Target, an N-acetyltransferase domain-containing protein from Gammaproteobacteria: MAEMEFRAKDGNSYTIKIDDKGERIEVFLQGVNLGHILLERRCDPPIEPEHFYINDLALNKYRGKGLGEAALLFHINQFGVPILAAREHGPKREDGSHLIDDGVPFIRRMREKGIVCPEPEERD

Starting nanobody, numbered sequentially along its chain: EVQLQASGGGLVQAGGSLRLSCAASRSIIMLKSLGWYRQAPGKQRELVASINLYSRTYYPDSVKGRFAISRDNAENTVYLQMNSLKPEDTAVYYCNTEDVDGDEFWGQGTQVTVSS

Computed backbone of the complex, before any changes:
């Protein structure tokens, strides 16, 4: 278990905890669990090198505080492994249900910042 | 928006060591890269060490094997360990960061003087 303190712009200090496998990130305020990010470590060479894939985002209630961004940056700092997520406009199905509507703007911003890998460009 | 305070410079004899520190005003895990540059009088500023968000380091040949960059996320501080110092390492040393939005921030310099 790795953990760090993150002071958000709201003046609060949040605790971000990551399990030893890097598959569960949890965020706390004063001991209260505010939510989580679940990831799956994947490796499919030569097609996909080692990465973590975001399966679940449950921090939506606390948007605008930078918690998701800080959590993913901490994860990268701890594991040194790229983070991928579902395509923004993929097939209509419930895959990692918390990512469908509320996760799209967050993942878009993380891609713009280079924190989450870009969507594959496979139209050639 | 990131304020950087560099310290740890001074006068040292050739072959000696110094450790530079750069304290950041906010969490350094939020920064895409951190680095140290130096500038001697009449010369262009040059990169001497960097560390990215994946903890990968870079050093030019002039300092490789002698300088080591590191960071302490809990203290929001970046370090430059300088060993086997030479008179040509004499310069003002600056720390620099780039955030995830691509904005750069610079600290004030700290003087390092290496005497023979």
């Amino acid at each position: 278990m790795a953990e760090m303190e993150f002071r958000a712009k709201d003046g609060n200090s949040y605790t971000i905890k990551i399990d030893d496998k890097g598959e569960r990130i949890e965020v706390f305020l004063q001991g209260v669990n505010l939510g989580h990010i679940l990831l799956e470590r994947r490796c499919d060479p030569p097609i996909e090198p080692e990465h973590f894939y975001i399966n679940d985002l449950a921090l939506n209630k606390y948007r605008g505080k930078g918690l998701g961004e800080a959590a993913l940056l901490f994860h990268i700092n701890q594991f040194g492994v790229p983070i991928l997520a579902a395509r923004e406009h993929g097939p209509k199905r419930e895959d990692g249900s918390h990512l469908i509507d509320d996760g799209v703007p967050f993942i878009r911003r993380m891609r713009e910042k280079g924190i989450v890998c870009p969507e594959p460009e496979e139209r050639d | 928006e990131v304020q950087l305070q560099a310290s740890g410079g001074g006068l040292v004899q050739a072959g000696g060591s110094l450790r530079l520190s750069c304290a950041a005003s906010r969490s350094i895990i939020m920064l895409k890269s951190l680095g140290w540059y130096r500038q001697a009088p009449g010369k262009q500023r040059e990169l001497v060490a960097s560390i990215n968000l994946y903890s990968r380091t870079y050093y030019p040949d002039s300092v490789k094997g002698r300088f080591a960059i590191s960071r302490d996320n809990a203290e929001n501080t970046v370090y430059l360990q300088m060993n086997s110092l030479k008179p040509e390492d004499t310069a003002v040393y600056y720390c620099n960061t780039e955030d995830v939005d691509g904005d750069e921030f610079w600290g004030q310099g700290t003087q390092v003087t290496v005497s023979s």

All structures and binding outcomes here come from computation and have not been measured.

## Variant 1: I29V

The baseline, meaning the best design so far, is at first the starting nanobody. Its Ile29, in CDR1, packs against target Met4 and Phe74. Is I29V likely to harm binding?

Result: No, it is predicted to help, and I29V joins the baseline. Val29 keeps both contacts and adds target Asn77, through packing and a backbone hydrogen bond. Binder Lys32 also gains a hydrogen bond to the backbone of target Lys113. Losing one carbon may let the loop sit closer while staying hydrophobic.

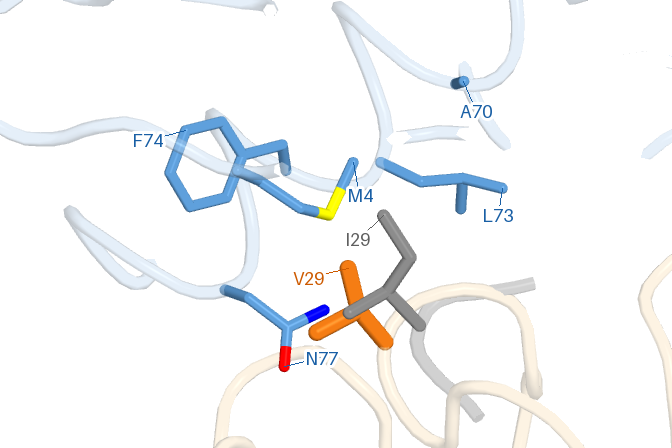
I29V beside target Met4, Phe74 and Asn77, with the old side chain in gray, the new one in orange and target residues in blue. Each close-up shows one of several predicted models, with close polar atoms joined by dashes; only those that persist from model to model count as bonds in the text.

## Variant 2: V29A and L53S

Binder Val29 contacts target Met4, Phe74 and Asn77, while Leu53, in CDR2, rests on target Ile76. Do V29A and L53S together reduce affinity?

Result: Yes, predicted affinity falls sharply, and the model finds no reliable binding pose. Both edits remove hydrophobic surface, a plausible cause, but their effects cannot be separated.

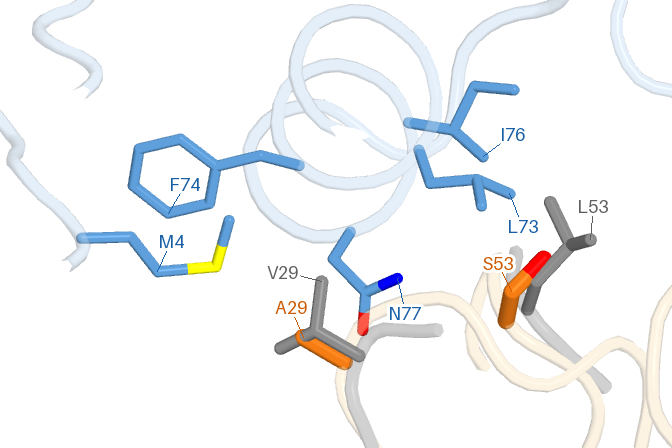
V29A and L53S, overlaid on the baseline pose, near target Met4, Phe74, Ile76 and Asn77.

## Variant 3: Y54F

Binder Tyr54, in CDR2, lies against target Ile76 and the loop of Gly80, Val81 and Pro82. Would Y54F, which removes its hydroxyl, bind better or worse than the baseline?

Result: Worse, by prediction, and the pose becomes uncertain. The hydroxyl appears to matter, though the baseline shows no hydrogen bond from it that would explain why.

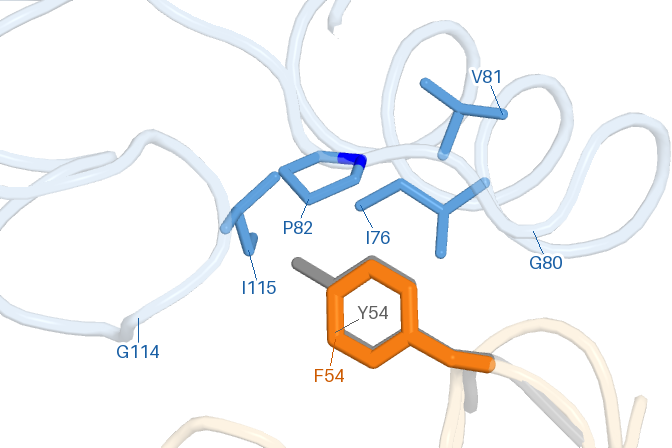
Y54F with target Ile76, Gly80, Val81 and Pro82.

## Variant 4: Y54T and D101N

Binder Tyr54 covers target Ile76 and the Gly80 to Pro82 loop. Asp101, in CDR3, forms a salt bridge with target Lys113. Can I order Y54T with D101N without worrying about losing binding?

Result: No, binding likely drops steeply, and no dependable pose emerges. Threonine lacks the broad ring and asparagine lacks the negative charge, so either edit could be responsible.

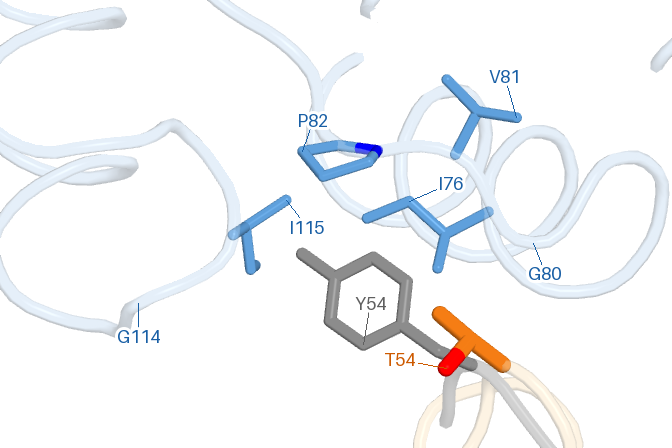
Y54T, overlaid on the baseline pose, beside target Ile76 and Gly80 to Pro82.

## Variant 5: Y54L

Y54L puts a branched aliphatic side chain where the binder's tyrosine meets target Ile76, Gly80, Val81 and Pro82. Is it likely to be harmful?

Result: Yes, it is predicted to be very harmful, and the binder cannot be placed with confidence. Hydrophobicity alone seems insufficient here; a flat ring probably covers the target loop better.

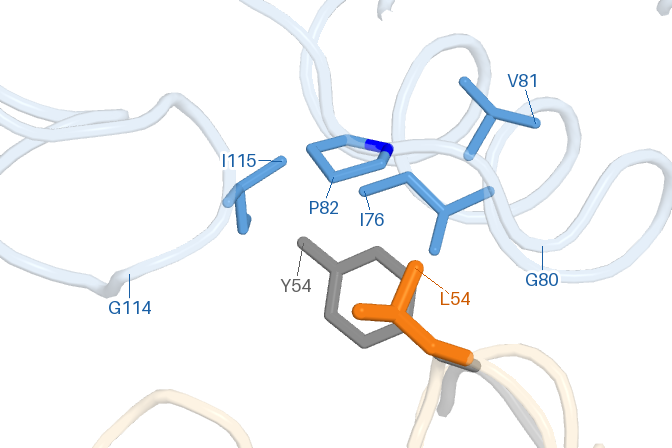
Y54L near target Ile76, Val81 and Pro82.

## Variant 6: S27Y and M30R

In the binder's CDR1, Ser27 only grazes target Met4, while Met30 packs against target Phe6, Ala70 and Leu73. Do S27Y and M30R lower affinity?

Result: Yes, computed affinity decreases greatly, with no trustworthy pose. Arginine would bring a charge into a nonpolar patch, which is usually costly, but the bulky tyrosine may also contribute.

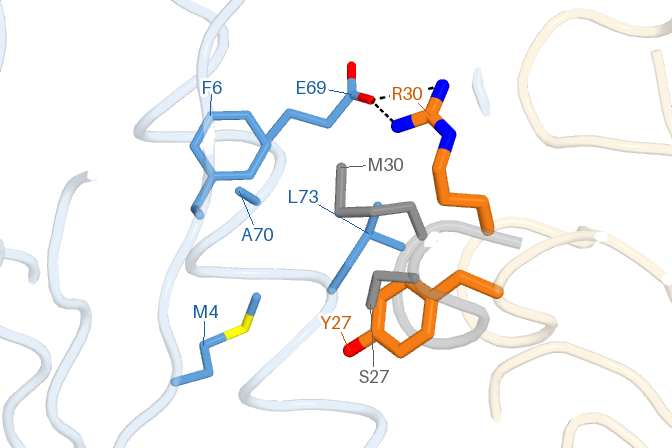
S27Y and M30R with target Met4, Phe6, Ala70 and Leu73.

## Variant 7: L53Y and Y54H

Binder Leu53 and Tyr54 both touch target Ile76, and Tyr54 extends over Gly80 to Pro82. Would L53Y with Y54H bind better or worse than the baseline?

Result: Much worse in the prediction, which settles on no clear pose. Tyrosine may crowd position 53, or the smaller, more polar histidine may cover the target loop poorly.

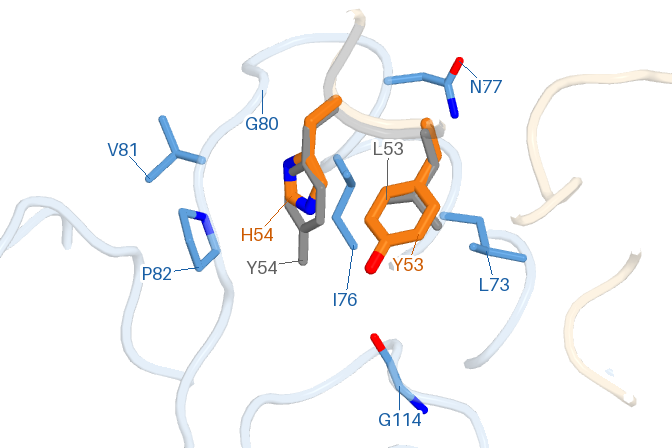
L53Y and Y54H, overlaid on the baseline pose, near target Leu73, Ile76 and Pro82.

## Variant 8: V100T

Binder Val100, in CDR3, packs against target Leu73, Lys113 and Ile115. Can I order V100T without fear of losing binding?

Result: Yes, binding is expected to improve, and V100T enters the baseline. Thr100 keeps all three contacts and adds hydrogen bonds to target Glu69 and Lys113. Threonine has nearly valine's shape, so it probably preserves the fit while offering a hydroxyl to these charged neighbors.

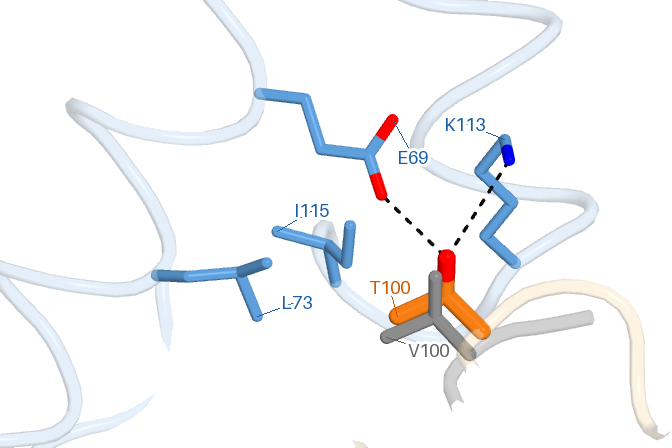
V100T among target Glu69, Leu73, Lys113 and Ile115.

## Variant 9: L53Q

Binder Leu53 leans on Ile76 in the target's helix. Is L53Q likely to hurt binding?

Result: Yes, the predicted harm is large, and the pose is no longer reliable. A polar amide is probably a poor partner for isoleucine. Made alone, this edit suggests that position 53 matters despite its modest contact.

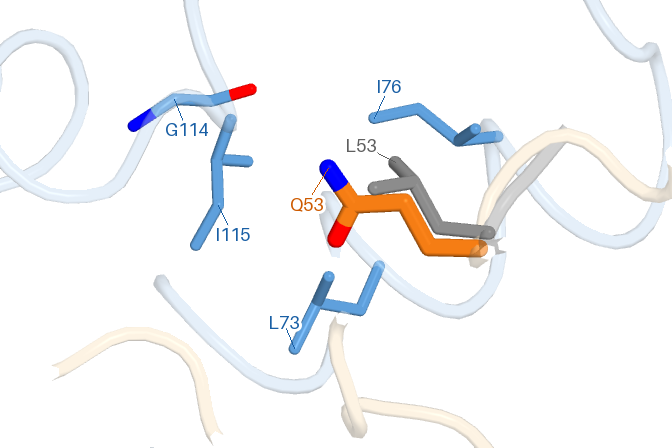
L53Q, overlaid on the baseline pose, beside target Leu73 and Ile76.

## Variant 10: Y54P

Binder Tyr54 spans target Ile76, Gly80, Val81 and Pro82. Does Y54P reduce affinity?

Result: Yes, modelled affinity drops a long way. Pro54 touches only Pro82, and binder Leu53 shifts from target Ile76 to Leu73. Binder Arg71 and the Val29 backbone gain hydrogen bonds to target Asn77, but these apparently cannot replace the lost ring packing. Proline may also distort CDR2.

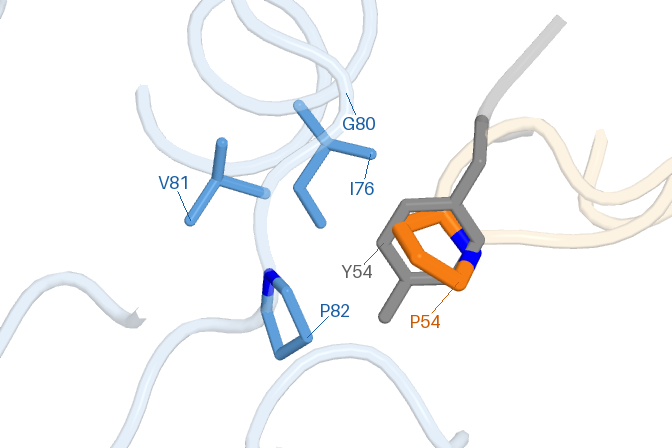
Y54P with target Ile76 and the Gly80 to Pro82 loop.

## Variant 11: S27T and L31F

Neither Ser27 nor Leu31, both in the binder's CDR1, has a lasting target contact in the current baseline. Would S27T with L31F bind better or worse?

Result: Better, as predicted, so both edits are kept. Thr27 brushes target Met4, Glu5 and Phe6, while Phe31 makes no consistent contact. Such light contacts do little to explain the gain, and neither edit can be credited alone.

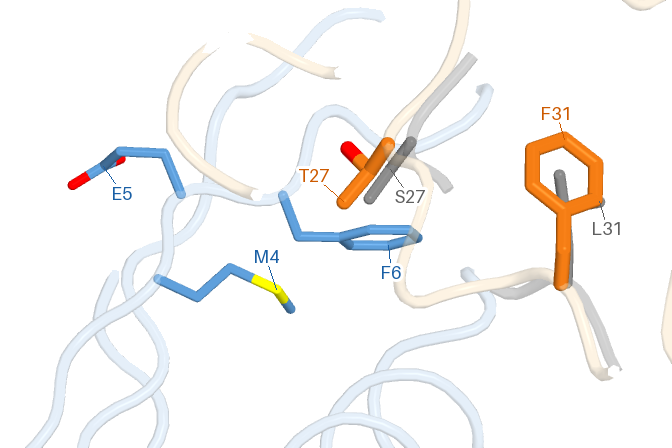
S27T and L31F with target Met4, Glu5 and Phe6.

## Variant 12: S55G and E98K

Binder Ser55, in CDR2, lightly touches target Asn77, and Glu98, in CDR3, has no stable target contact. Can I order S55G with E98K without risking binding?

Result: Yes, computed binding improves, and both edits join the baseline. Neither new residue holds a contact with the target, but binder Lys32 regains its hydrogen bond to the backbone of target Lys113. The benefit may be indirect, through loop shape or charge, and could come from either edit.

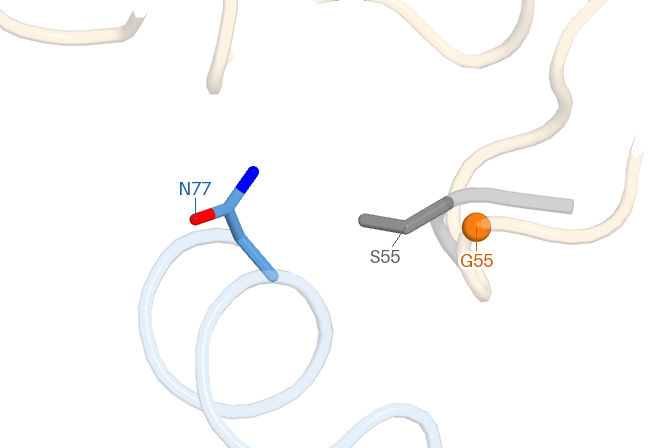
S55G near target Asn77.

## Variant 13: V29S

Binder Val29 now nestles against target Met4, Leu73, Phe74 and Asn77. Is V29S likely to be harmful?

Result: Yes, a large loss is predicted. Ser29 retains only Asn77 and loses all three hydrophobic partners. Serine is probably too small and polar to fill this site.

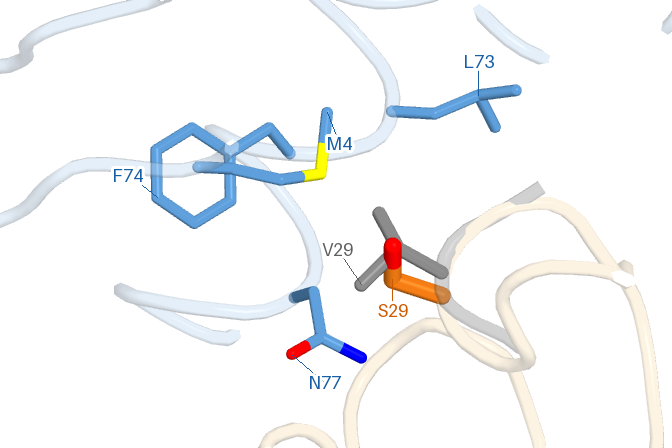
V29S among target Met4, Leu73, Phe74 and Asn77.

## Variant 14: Y54F

Binder Tyr54 still lies on target Ile76 and Gly80 to Pro82, but the baseline has gained five edits since variant 3. Does Y54F reduce affinity in this setting?

Result: Yes, predicted affinity again decreases. Phe54 keeps all four contacts, while binder Thr100 loses its hydrogen bond to target Lys113. The ring seems to supply the packing, and the local contacts leave the preference for tyrosine unexplained.

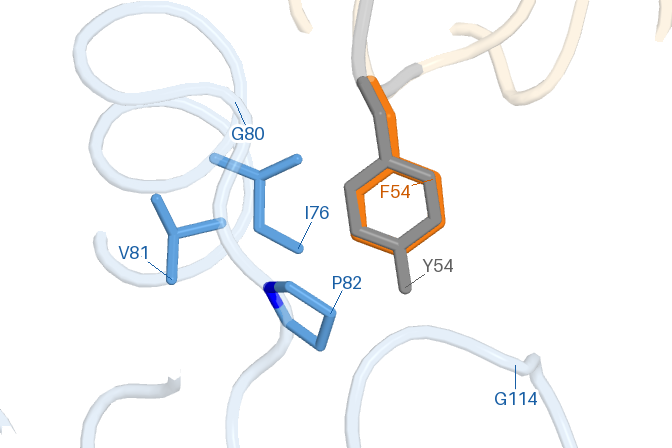
Y54F against target Ile76, Gly80, Val81 and Pro82.

## Variant 15: V29M and M30I

Binder Val29 contacts target Met4, Leu73, Phe74 and Asn77, and Met30 contacts target Phe6, Glu69, Ala70 and Leu73. Would V29M with M30I bind better or worse than the baseline?

Result: Worse, according to the model. Met29 loses Leu73, and Ile30 trades Glu69 for Met4. Binder Thr27 and Leu53 pick up packing on target Met4 and Leu73 respectively, but the Thr100 hydrogen bond to target Lys113 disappears. Both new residues are hydrophobic, so the shape of one or both is the likely problem.

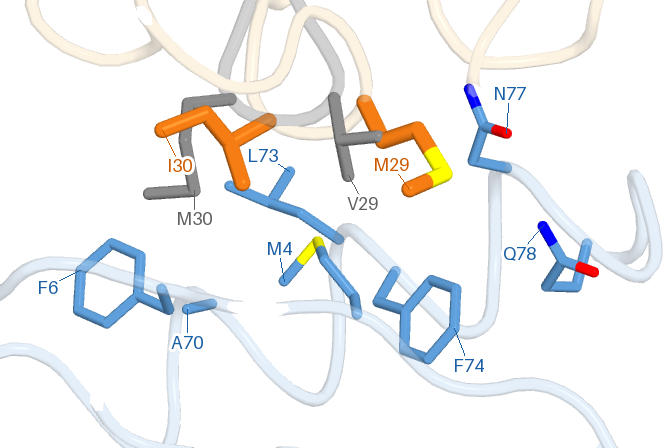
V29M and M30I with target Met4, Phe6, Ala70, Leu73 and Phe74.

## Variant 16: T27V

Binder Thr27 makes only glancing contact with target Met4. Can I order T27V without worrying about binding?

Result: No, binding likely drops. Val27 skims target Met4 and Glu5, and binder Thr100 loses its hydrogen bond to target Lys113. A hydroxyl may suit this peripheral position better than a methyl, though the contacts give no clear reason.

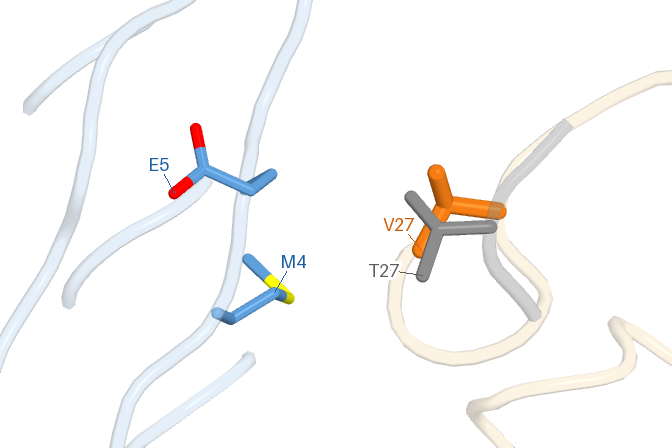
T27V beside target Met4 and Glu5.

## What the target wants

The best design is variant 12, carrying S27T, I29V, L31F, S55G, E98K and V100T. Its modelled interface is confident, and it is predicted to bind far better than the starting nanobody.

Final sequence: EVQLQASGGGLVQAGGSLRLSCAASRTIVMFKSLGWYRQAPGKQRELVASINLYGRTYYPDSVKGRFAISRDNAENTVYLQMNSLKPEDTAVYYCNTKDTDGDEFWGQGTQVTVSS

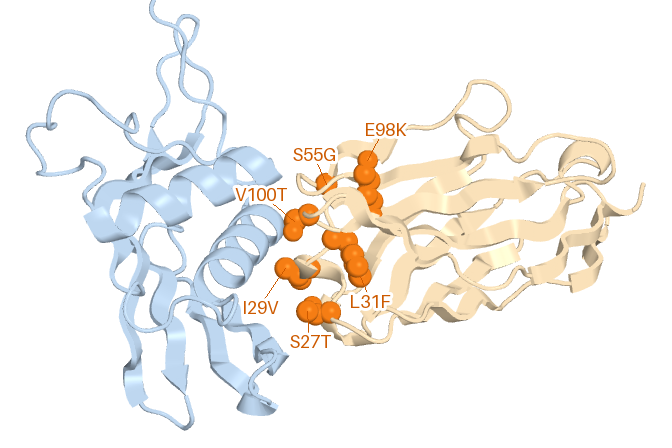
The final complex, with the target in pale blue, the binder in pale orange and side chains that differ from the start as orange spheres.

The predictions favor hydrophobic coverage of the target helix from Glu69 to Asn77 and the neighboring strand residues Met4 and Phe6. Binder position 29 does best with a compact valine, next to Met30. In CDR2, they favor Leu53 against target Ile76 and tyrosine at 54 over the target's Gly80 to Pro82 loop, where even phenylalanine falls short.

Polar contacts complete the interface. Binder Thr100 combines packing with hydrogen bonds to target Glu69 and Lys113. Binder Asp101 and Lys32 also engage Lys113, and framework Asn73 hydrogen-bonds to target Asn77, although none of these three was edited alone. Threonine is preferred to valine at binder position 27, while Phe31, Gly55 and Lys98 are supported only as parts of paired edits.

The predictions argue against a small polar residue at binder position 29, a polar amide at 53 and any tested replacement for Tyr54. On weaker evidence from paired edits, they also discourage putting a charge at 30 or removing the one at 101.